Designing a minibinder against a killer cell lectin-like receptor

The target is killer cell lectin-like receptor subfamily F member 1 from Percomorphaceae, possibly a single domain of it: MMWSLLFMSLISLMLIPENRTWLDSLIYCRDHNMDLAYIHDNETQVWAELELQNSTSPFVWLGLHYTCTLGFWFWVGGHPLQYKNWDPNEKGANECDMSVAINKDNQYWYSKPDNETFNFMCII

The starting binder is an 86-residue minibinder: MDEDLKNVTEKQRRIIAKLVKELYGDDGNAELYYRAALVVAAVVSAKSEEEREKLRKKLLKILRLLPKKLVEKIAKIAERFLEKIQ

Predicted complex (target, then binder):
């Protein structure tokens, strides 16, 4: 009971089980007064892992974006990028306009081209 | 990245860095503001109108991704930068 209430009070992540490009996912979240999910600490990562169980795609979009123009990764919601959960073998962006998708099976972060379509996660 | 910023001078970089620190130095997004403002400097320093328009489009694409509050902070830095190079 106490842990269930704690989980409910901390749950702000919502998986949307529709496959969309990264940009369409961002628009969807913002049209619903949310944002693409950001993961700023290990606790948030654990909540995201629980929400991933509802996914119907092997990867799920997050709000971490890279563009060659800026030359670095940033959360589009404007949260500092400090916590990271990259797959150890991930080399980062190798094209312009890449974003992060979290893998359903191993929960690591991978860079993916923005035009791929996946389920996505919104955050309130 | 380096190609887009090739005409931005060290003096301009130093001015922008000081403005970011002065206005938003403790903001967790200072690096974002710095890098976005460097693109503004690249637009101003472009050597052709074709290059300027390309860089302007890249800047607008970035700004459309960001929350309005962050865009306002970037715009304030850009205003102060443009005033200083007048």
């Amino acid at each position: 009971m106490m842990w269930s209430l704690l989980f409910m009070s901390l749950i702000s992540l919502m998986l949307i089980p529709e496959n969309r490009t990264w940009l369409d996912s961002l628009i969807y979240c913002r049209d619903h007064n949310m944002d693409l999910a950001y993961i700023h600490d290990n606790e948030t990562q654990v909540w995201a892992e629980l929400e991933l169980q509802n996914s119907t795609s092997p990867f799920v979009w997050l709000g971490l974006h890279y563009t060659c123009t800026l030359g670095f990764w940033f959360w589009v919601g404007g949260h500092p990028l400090q916590y990271k959960n990259w797959d150890p073998n991930e080399k980062g962006a190798n094209e312009c306009d890449m974003s992060v998708a979290i893998n359903k099976d191993n929960q690591y972060w991978y860079s993916k081209p923005d035009n791929e379509t996946f389920n996505f996660m919104c955050i309130i | 990245m380096d190609e887009d910023l090739k005409n931005v001078t060290e003096k301009q970089r130093r001015i922008i860095a000081k403005l970011v620190k002065e206005l938003y130095g403790d903001d967790g997004n200072a690096e974002l503001y710095y890098r976005a403002a460097l693109v503004v400097a690249a637009v101003v320093s472009a050597k052709s109108e074709e290059e300027r328009e390309k860089l302007r489009k890249k800047l607008l694409k970035i700004l459309r991704l960001l929350p309005k509050k962050l865009v306002e902070k970037i715009a304030k830095i850009a205003e102060r930068f443009l005033e200083k190079i007048q």

The site centers on the target's loop residues from Thr67 to Pro80, including Thr69, Leu70, Phe72 and Phe74. It also takes in Trp22, Leu26 and Arg30 in a helix, and His65 and Asp97 in strands. The binder meets it mainly with helices 2 and 3 and the adjoining loops. All structures and effects on binding described here are computed predictions, and none has been measured.

Trial 1. Q: What does M1F+A36T do to the starting design? A: It is predicted to strengthen binding and becomes the running best. At the binder's N-terminus, Met1 only grazes the target loop, whereas Phe1 packs on Thr69 and Leu70 and forms a backbone hydrogen bond with Cys68. The ring may help seat this end of the chain, though Thr36, which like Ala36 just brushes target Leu70, could contribute. Binder Arg35 also gains a hydrogen bond to the target's Gly71 backbone, while binder Ile62 loses contact with Thr67.

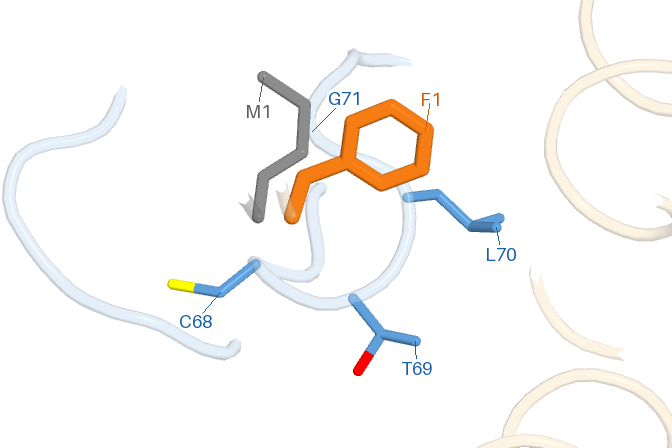
M1F beside target Cys68, Thr69, Leu70 and Gly71, with the old side chain gray, the new one orange and target residues blue. Throughout, dashed lines are the polar contacts of just the one model drawn; the discussion ignores those that don't recur across predictions.

Trial 2. Q: How does L66V+L70F compare with the running best? A: It is expected to be a much weaker binder. Binder loop residue Leu66 packs on target Phe74, which the shorter Val66 hardly reaches. In binder helix 4, Phe70 lies against target Gly78 just as leucine does. Lost hydrophobic packing is a plausible cause, but the added bulk may also matter.

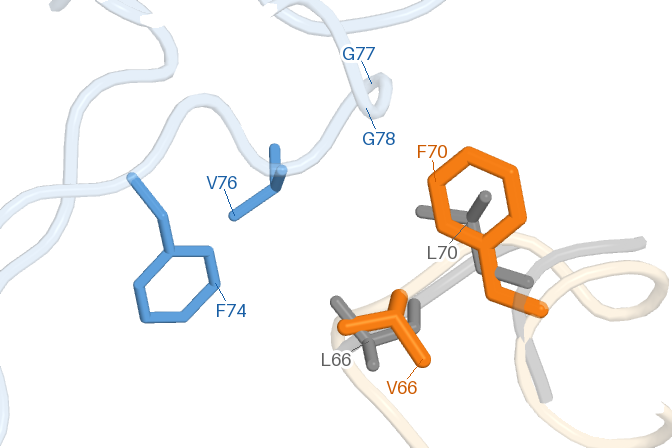
L66V+L70F with target Phe74, Val76, Gly77 and Gly78.

Trial 3. Q: What follows from N29F+K61R? A: The pair is predicted to weaken binding. Binder loop residue Asn29 hydrogen-bonds to the target's Gly78 backbone. Phe29 packs on Gly78, His79 and Pro80 but cannot make that bond. In helix 3, Arg61 keeps lysine's salt bridge to target Asp97, so the missing hydrogen bond is the more visible loss, although neither change is isolated.

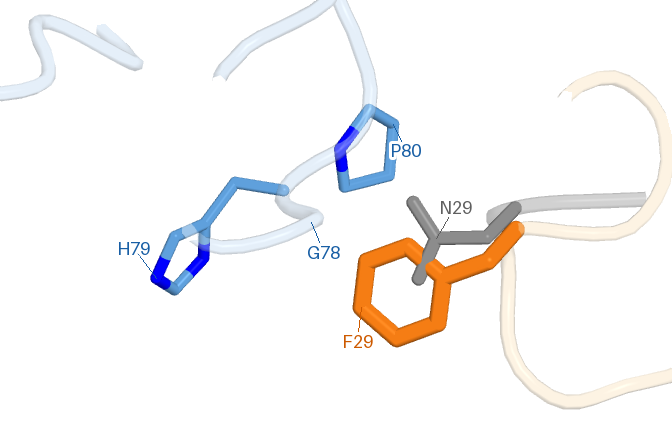
N29F with target Gly78, His79 and Pro80.

Trial 4. Q: How does R35M+L65N fare? A: It is predicted to bind far more weakly, with no reliable placement on the target. In the running best, binder Arg35 in helix 2 hydrogen-bonds to the backbone of target Leu70 and Gly71. Binder Leu65 in helix 3 packs on Trp22 and His65, and its backbone bonds to Arg30. Methionine lacks arginine's donors and asparagine is polar, so both patches may suffer.

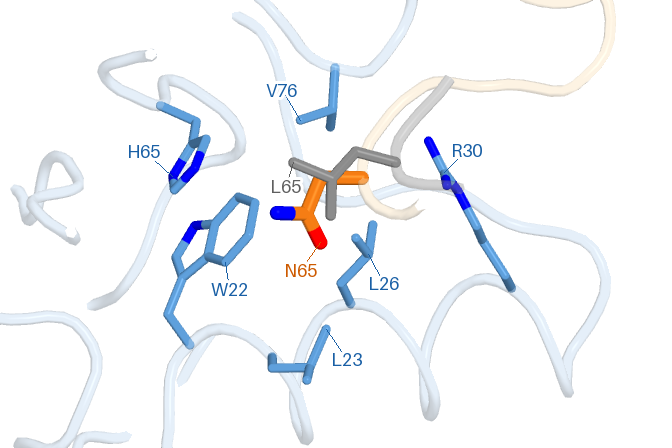
L65N with target Trp22, Leu26, Arg30 and His65.

Trial 5. Q: What is the effect of N29H+L65A? A: It is predicted to destabilize the complex greatly, and the binder's position becomes uncertain. Alanine is probably too small to replace binder Leu65 against target Trp22 and His65. Histidine may also fail to reproduce the bond from binder Asn29 to target Gly78.

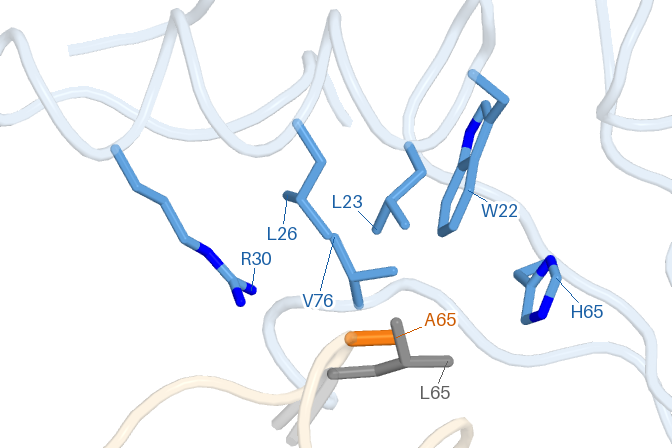
L65A with target Trp22, Leu26, Arg30 and His65.

Trial 6. Q: What happens with R64F+P67F? A: This variant is expected to be a far weaker binder, and no dependable arrangement emerges. Binder Arg64 in helix 3 only skims target Arg30, while Pro67 in the next loop rests on target Gly77. Two large rings might crowd this edge or reshape the loop, but the old contacts do not settle the cause.

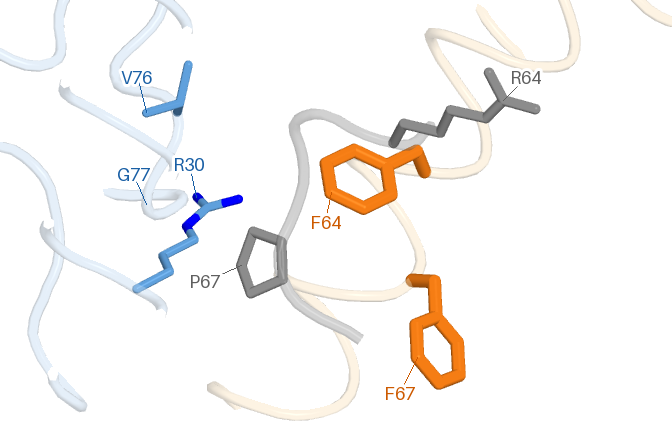
R64F+P67F laid onto the earlier design's pose, with target Arg30, Val76 and Gly77.

Trial 7. Q: Where does I62V+E83K lead? A: It is predicted to bind much more tightly and becomes the running best, retaining Phe1 and Thr36. Binder Val62 in helix 3 packs on target Thr69 and Leu70, as Ile62 does. Position 83 in helix 4 has no lasting target contact before or after. The contacts do not explain the gain, which might reflect a closer fit by the smaller valine or an indirect effect of the reversed charge.

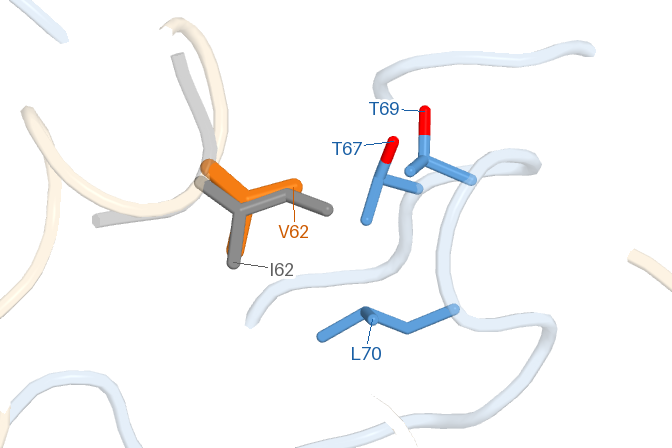
I62V with target Thr67, Thr69 and Leu70.

Trial 8. Q: What comes of F1M+V62I? A: Restoring these two starting residues is predicted to weaken binding sharply. Binder Met1 makes no persistent contact, giving up the bond to target Cys68 and the packing on Thr69 and Leu70. Ile62 touches the same residues as Val62. Thr36 and Lys83 are still present, so the advantage seems to depend on Phe1, Val62 or both.

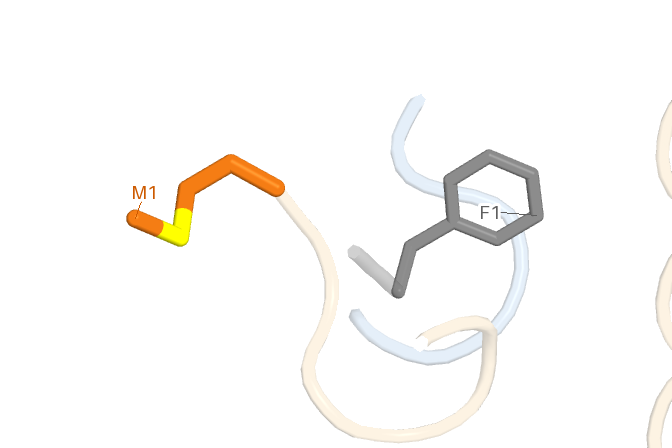
F1M with the old binder laid onto the new pose, where no target residue is near enough to be drawn.

Trial 9. Q: How does E31D+V39I, in binder helix 2, turn out? A: It is expected to be a weaker binder. Asp31 still packs on target Phe72, as Glu31 does, and Ile39 packs on target Thr69, which Val39 scarcely touches. These contacts offer no clear reason for the decline, though aspartate generally suits a helix less well than glutamate.

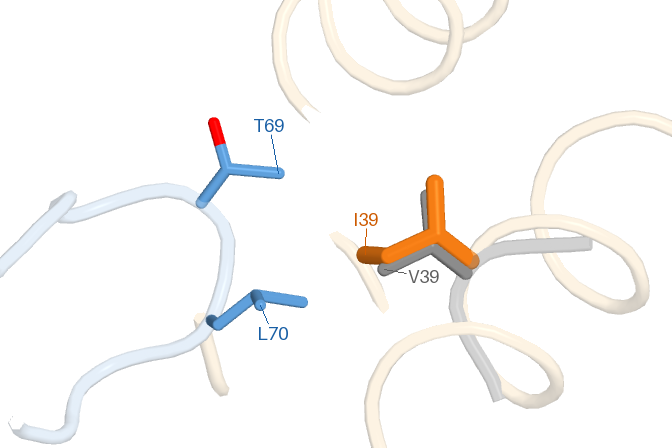
V39I with target Thr69 and Leu70.

Trial 10. Q: What does N29T+T36L do? A: It is predicted to leave binding about the same, so the running best stays. Binder Thr29 trades the hydrogen bond to target Gly78 for packing on His79 and Pro80. Binder Leu36 packs on target Leu70, which Thr36 only brushes, and binder Leu66 picks up target Val76. The new packing may offset the lost bond, or that bond may matter little.

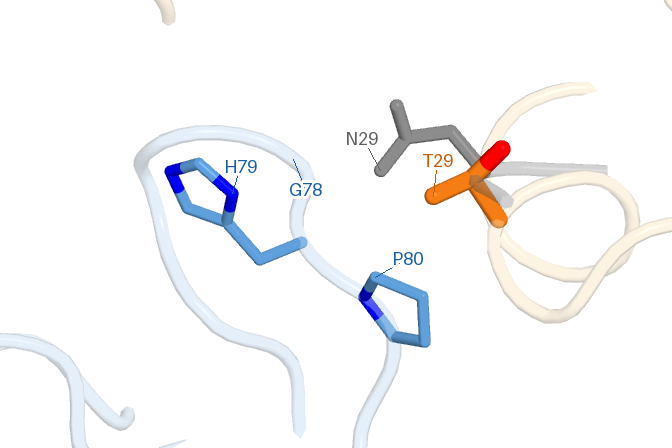
N29T with target Gly78, His79 and Pro80.

Trial 11. Q: What is the outcome of G28I+K61R? A: The pair is predicted to destabilize the complex. Binder loop residue Gly28 lightly touches target Pro80, while Ile28 packs on His79 and Pro80. This time binder Arg61 holds no regular contact, so the salt bridge to target Asp97 is gone. That loss, or stiffening the loop by replacing glycine, could outweigh the added packing.

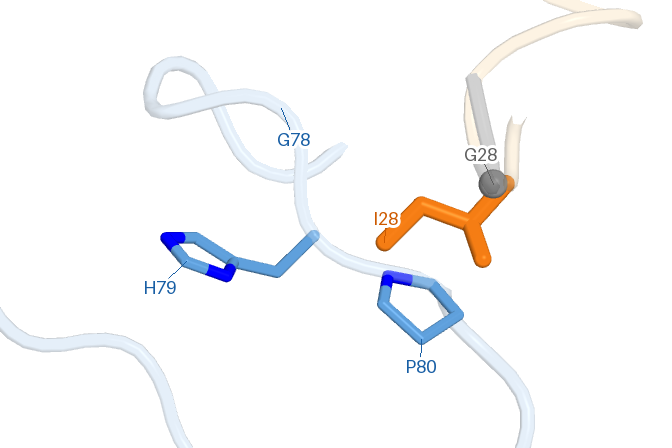
G28I with target Gly78, His79 and Pro80.

Trial 12. Q: How does F1M+L65I compare? A: It is expected to bind about as well as the running best, which is kept. Binder Met1 packs on target Thr69 and Leu70 here, but lacks the bond to Cys68. Binder Ile65 preserves leucine's contacts with target Trp22, His65 and Arg30, and adds Leu26 and Phe74. This hydrophobic patch appears to accept isoleucine, and methionine can serve at position 1 in this setting.

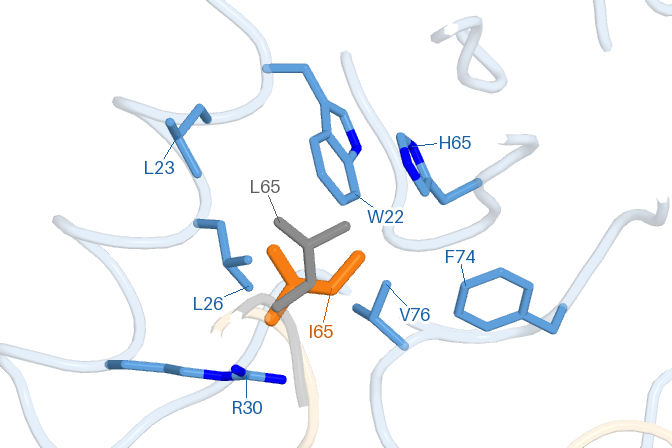
L65I with target Trp22, Leu26, Arg30, His65 and Phe74.

Trial 13. Q: What results from K58Y+L65T, in binder helix 3? A: It is predicted to bind much more weakly, and its placement cannot be trusted. Binder Lys58 packs on target Thr69, where a rigid tyrosine ring may fit poorly. Threonine branches like isoleucine but is smaller and polar, so it probably covers target Trp22 and His65 less well than Leu65 does.

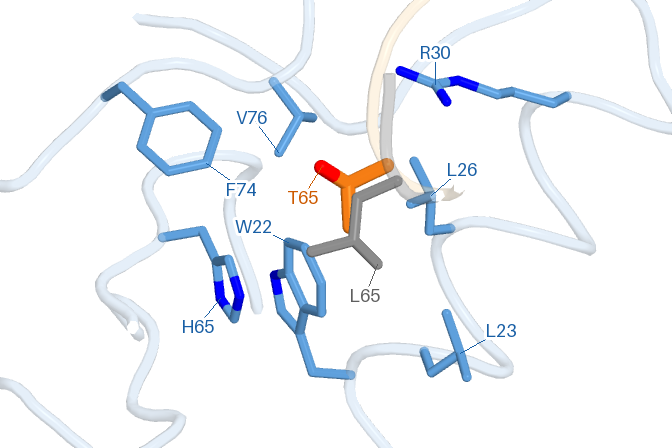
L65T with target Trp22, Leu26, Arg30, His65 and Phe74.

Trial 14. Q: How does F1M+L32A fare? A: It is predicted to destabilize the complex severely, leaving no well-defined binding mode. Binder Leu32 in helix 2 packs on target Phe72 and Phe74, which alanine would struggle to reach. Since Met1 is tolerated in trial 12, Ala32 is the likelier culprit, although losing Phe1's hold on the target loop may add to the cost.

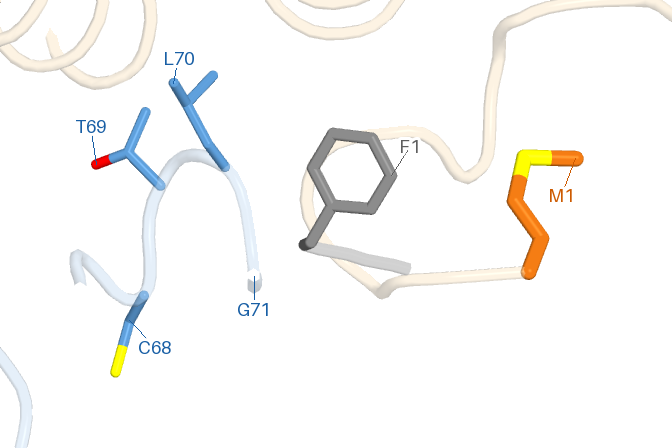
F1M laid onto the earlier design's pose, with target Cys68, Thr69, Leu70 and Gly71.

Trial 15. Q: What does F1D+K58R bring? A: It is expected to be a much weaker binder. Binder Asp1 forms backbone hydrogen bonds with target Cys68 and Thr69 but loses Phe1's packing on Thr69 and Leu70. Binder Arg58 packs on Thr69 as lysine does. The extra bond probably cannot pay for placing a charge beside a hydrophobic side chain, though arginine may share responsibility.

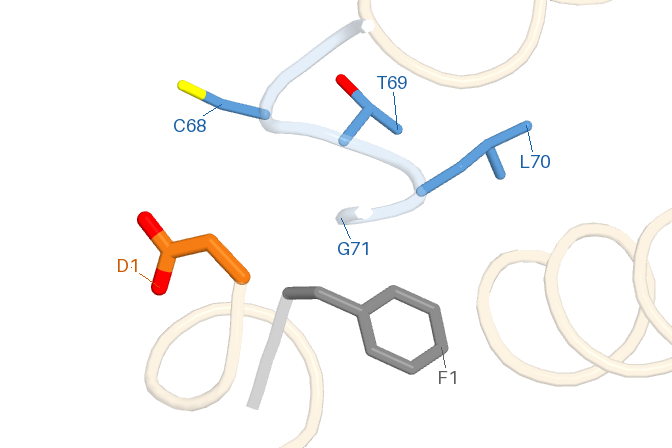
F1D with target Cys68, Thr69, Leu70 and Gly71.

Trial 16. Q: What is the effect of E31D+L65P? A: It is predicted to weaken binding greatly, and the binder finds no convincing position. Proline may distort the end of binder helix 3 and give up Leu65's packing on target Trp22 and His65. Binder Asp31 still reaches target Phe72 in trial 9, where the predicted loss is milder, which points toward proline as the larger problem.

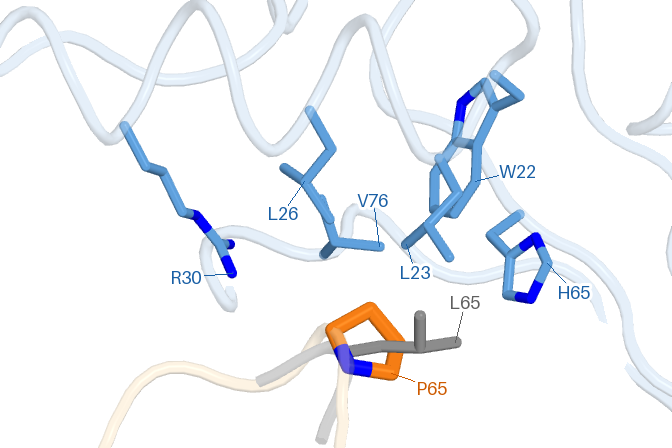
L65P with target Trp22, Leu26, Arg30 and His65.

Trial 17. Q: What happens with R35V+L65K? A: It is predicted to bind far more weakly, with the shape of the complex left in doubt. Valine cannot supply binder Arg35's hydrogen bonds to the target's Leu70 and Gly71 backbone. Binder Lys65 would bring a positive charge into a largely hydrophobic patch near target Arg30. Either could account for the result.

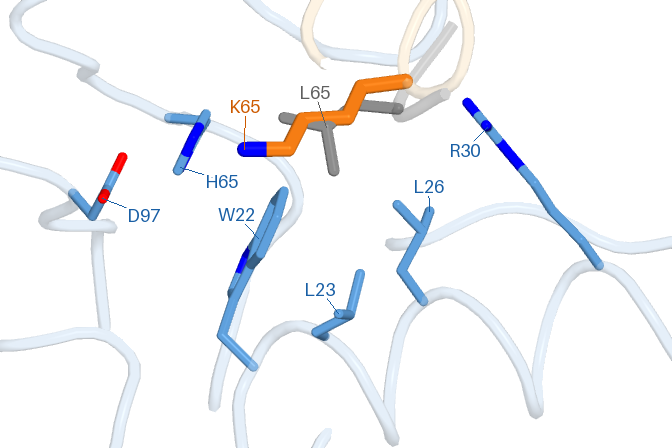
L65K with target Trp22, Leu26, Arg30, His65 and Asp97.

Trial 18. Q: Where does L65M+P67K lead? A: The complex is predicted to be about equally stable, and the running best stands. Binder Met65 reproduces leucine's contacts with target Trp22, His65 and Arg30, consistent with a preference for a sizable nonpolar side chain. Binder Lys67 packs on target Gly77 as proline does and adds a backbone hydrogen bond with Val76, without evident net benefit.

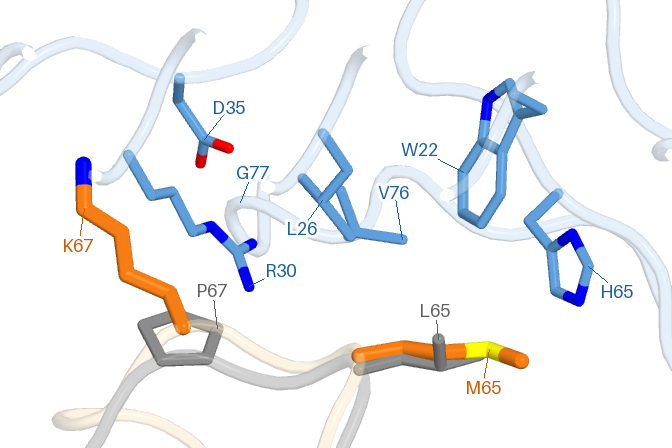
L65M+P67K with target Trp22, Arg30, His65, Val76 and Gly77.

Trial 19. Q: How does G28I+K61A turn out? A: It is expected to be a weaker binder. Binder Ile28 again packs on target His79 and Pro80, while binder Ala61 has no charge to pair with target Asp97 and makes no stable contact. As in trial 11, the cost of losing the salt bridge cannot be separated from that of replacing glycine.

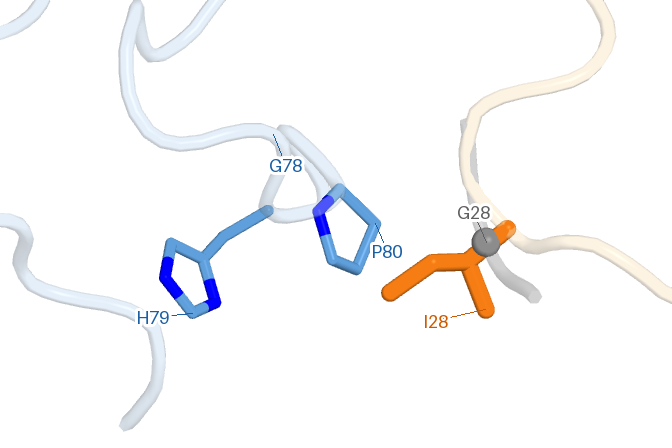
G28I with target Gly78, His79 and Pro80.

The best design overall comes from trial 7 and carries M1F+A36T+I62V+E83K. It is predicted to bind much more tightly than the start, with a confidently modelled interface.

Its sequence is: FDEDLKNVTEKQRRIIAKLVKELYGDDGNAELYYRTALVVAAVVSAKSEEEREKLRKKLLKVLRLLPKKLVEKIAKIAERFLKKIQ

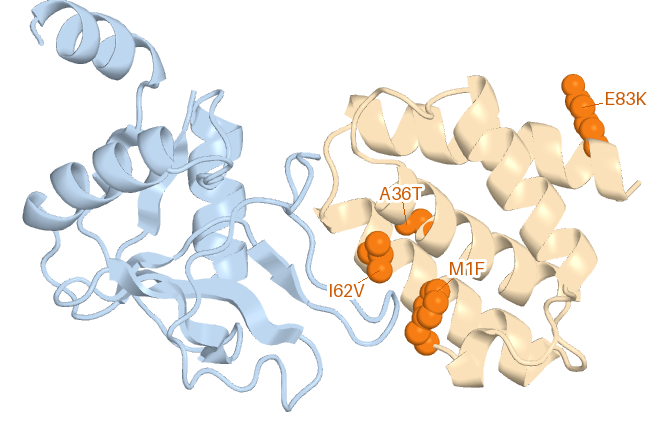
The whole final complex, with the target pale blue, the binder pale orange and side chains that differ from the start as orange spheres.

The predictions favor a binder that covers three nonpolar patches. Against target Thr69 and Leu70, they favor binder Phe1 with the compact Val62, although methionine at position 1 is tolerated alongside Ile65. Against target Phe72 and Phe74, they favor leucine at binder positions 32 and 66, with Glu31 also resting on Phe72. Against target Trp22 and His65, binder position 65 appears to need a sizable hydrophobic side chain such as leucine, isoleucine or methionine.

Around these patches, the predictions favor keeping binder Arg35 for its bonds to the target's loop backbone, Lys61 for its salt bridge with Asp97, and Lys58 against Thr69. Binder positions 29 and 67 allow some variation, since the designs with threonine and lysine there, respectively, hold level.

The predictions disfavor designs with a small, polar, charged or proline residue at binder position 65, aspartate at 1, shorter side chains at 32 or 66, or phenylalanine at both 64 and 67. Extra packing on target His79 and Pro80 brings no predicted gain in any variant that makes it. Because every trial pairs two changes, each of these single-position preferences remains an inference.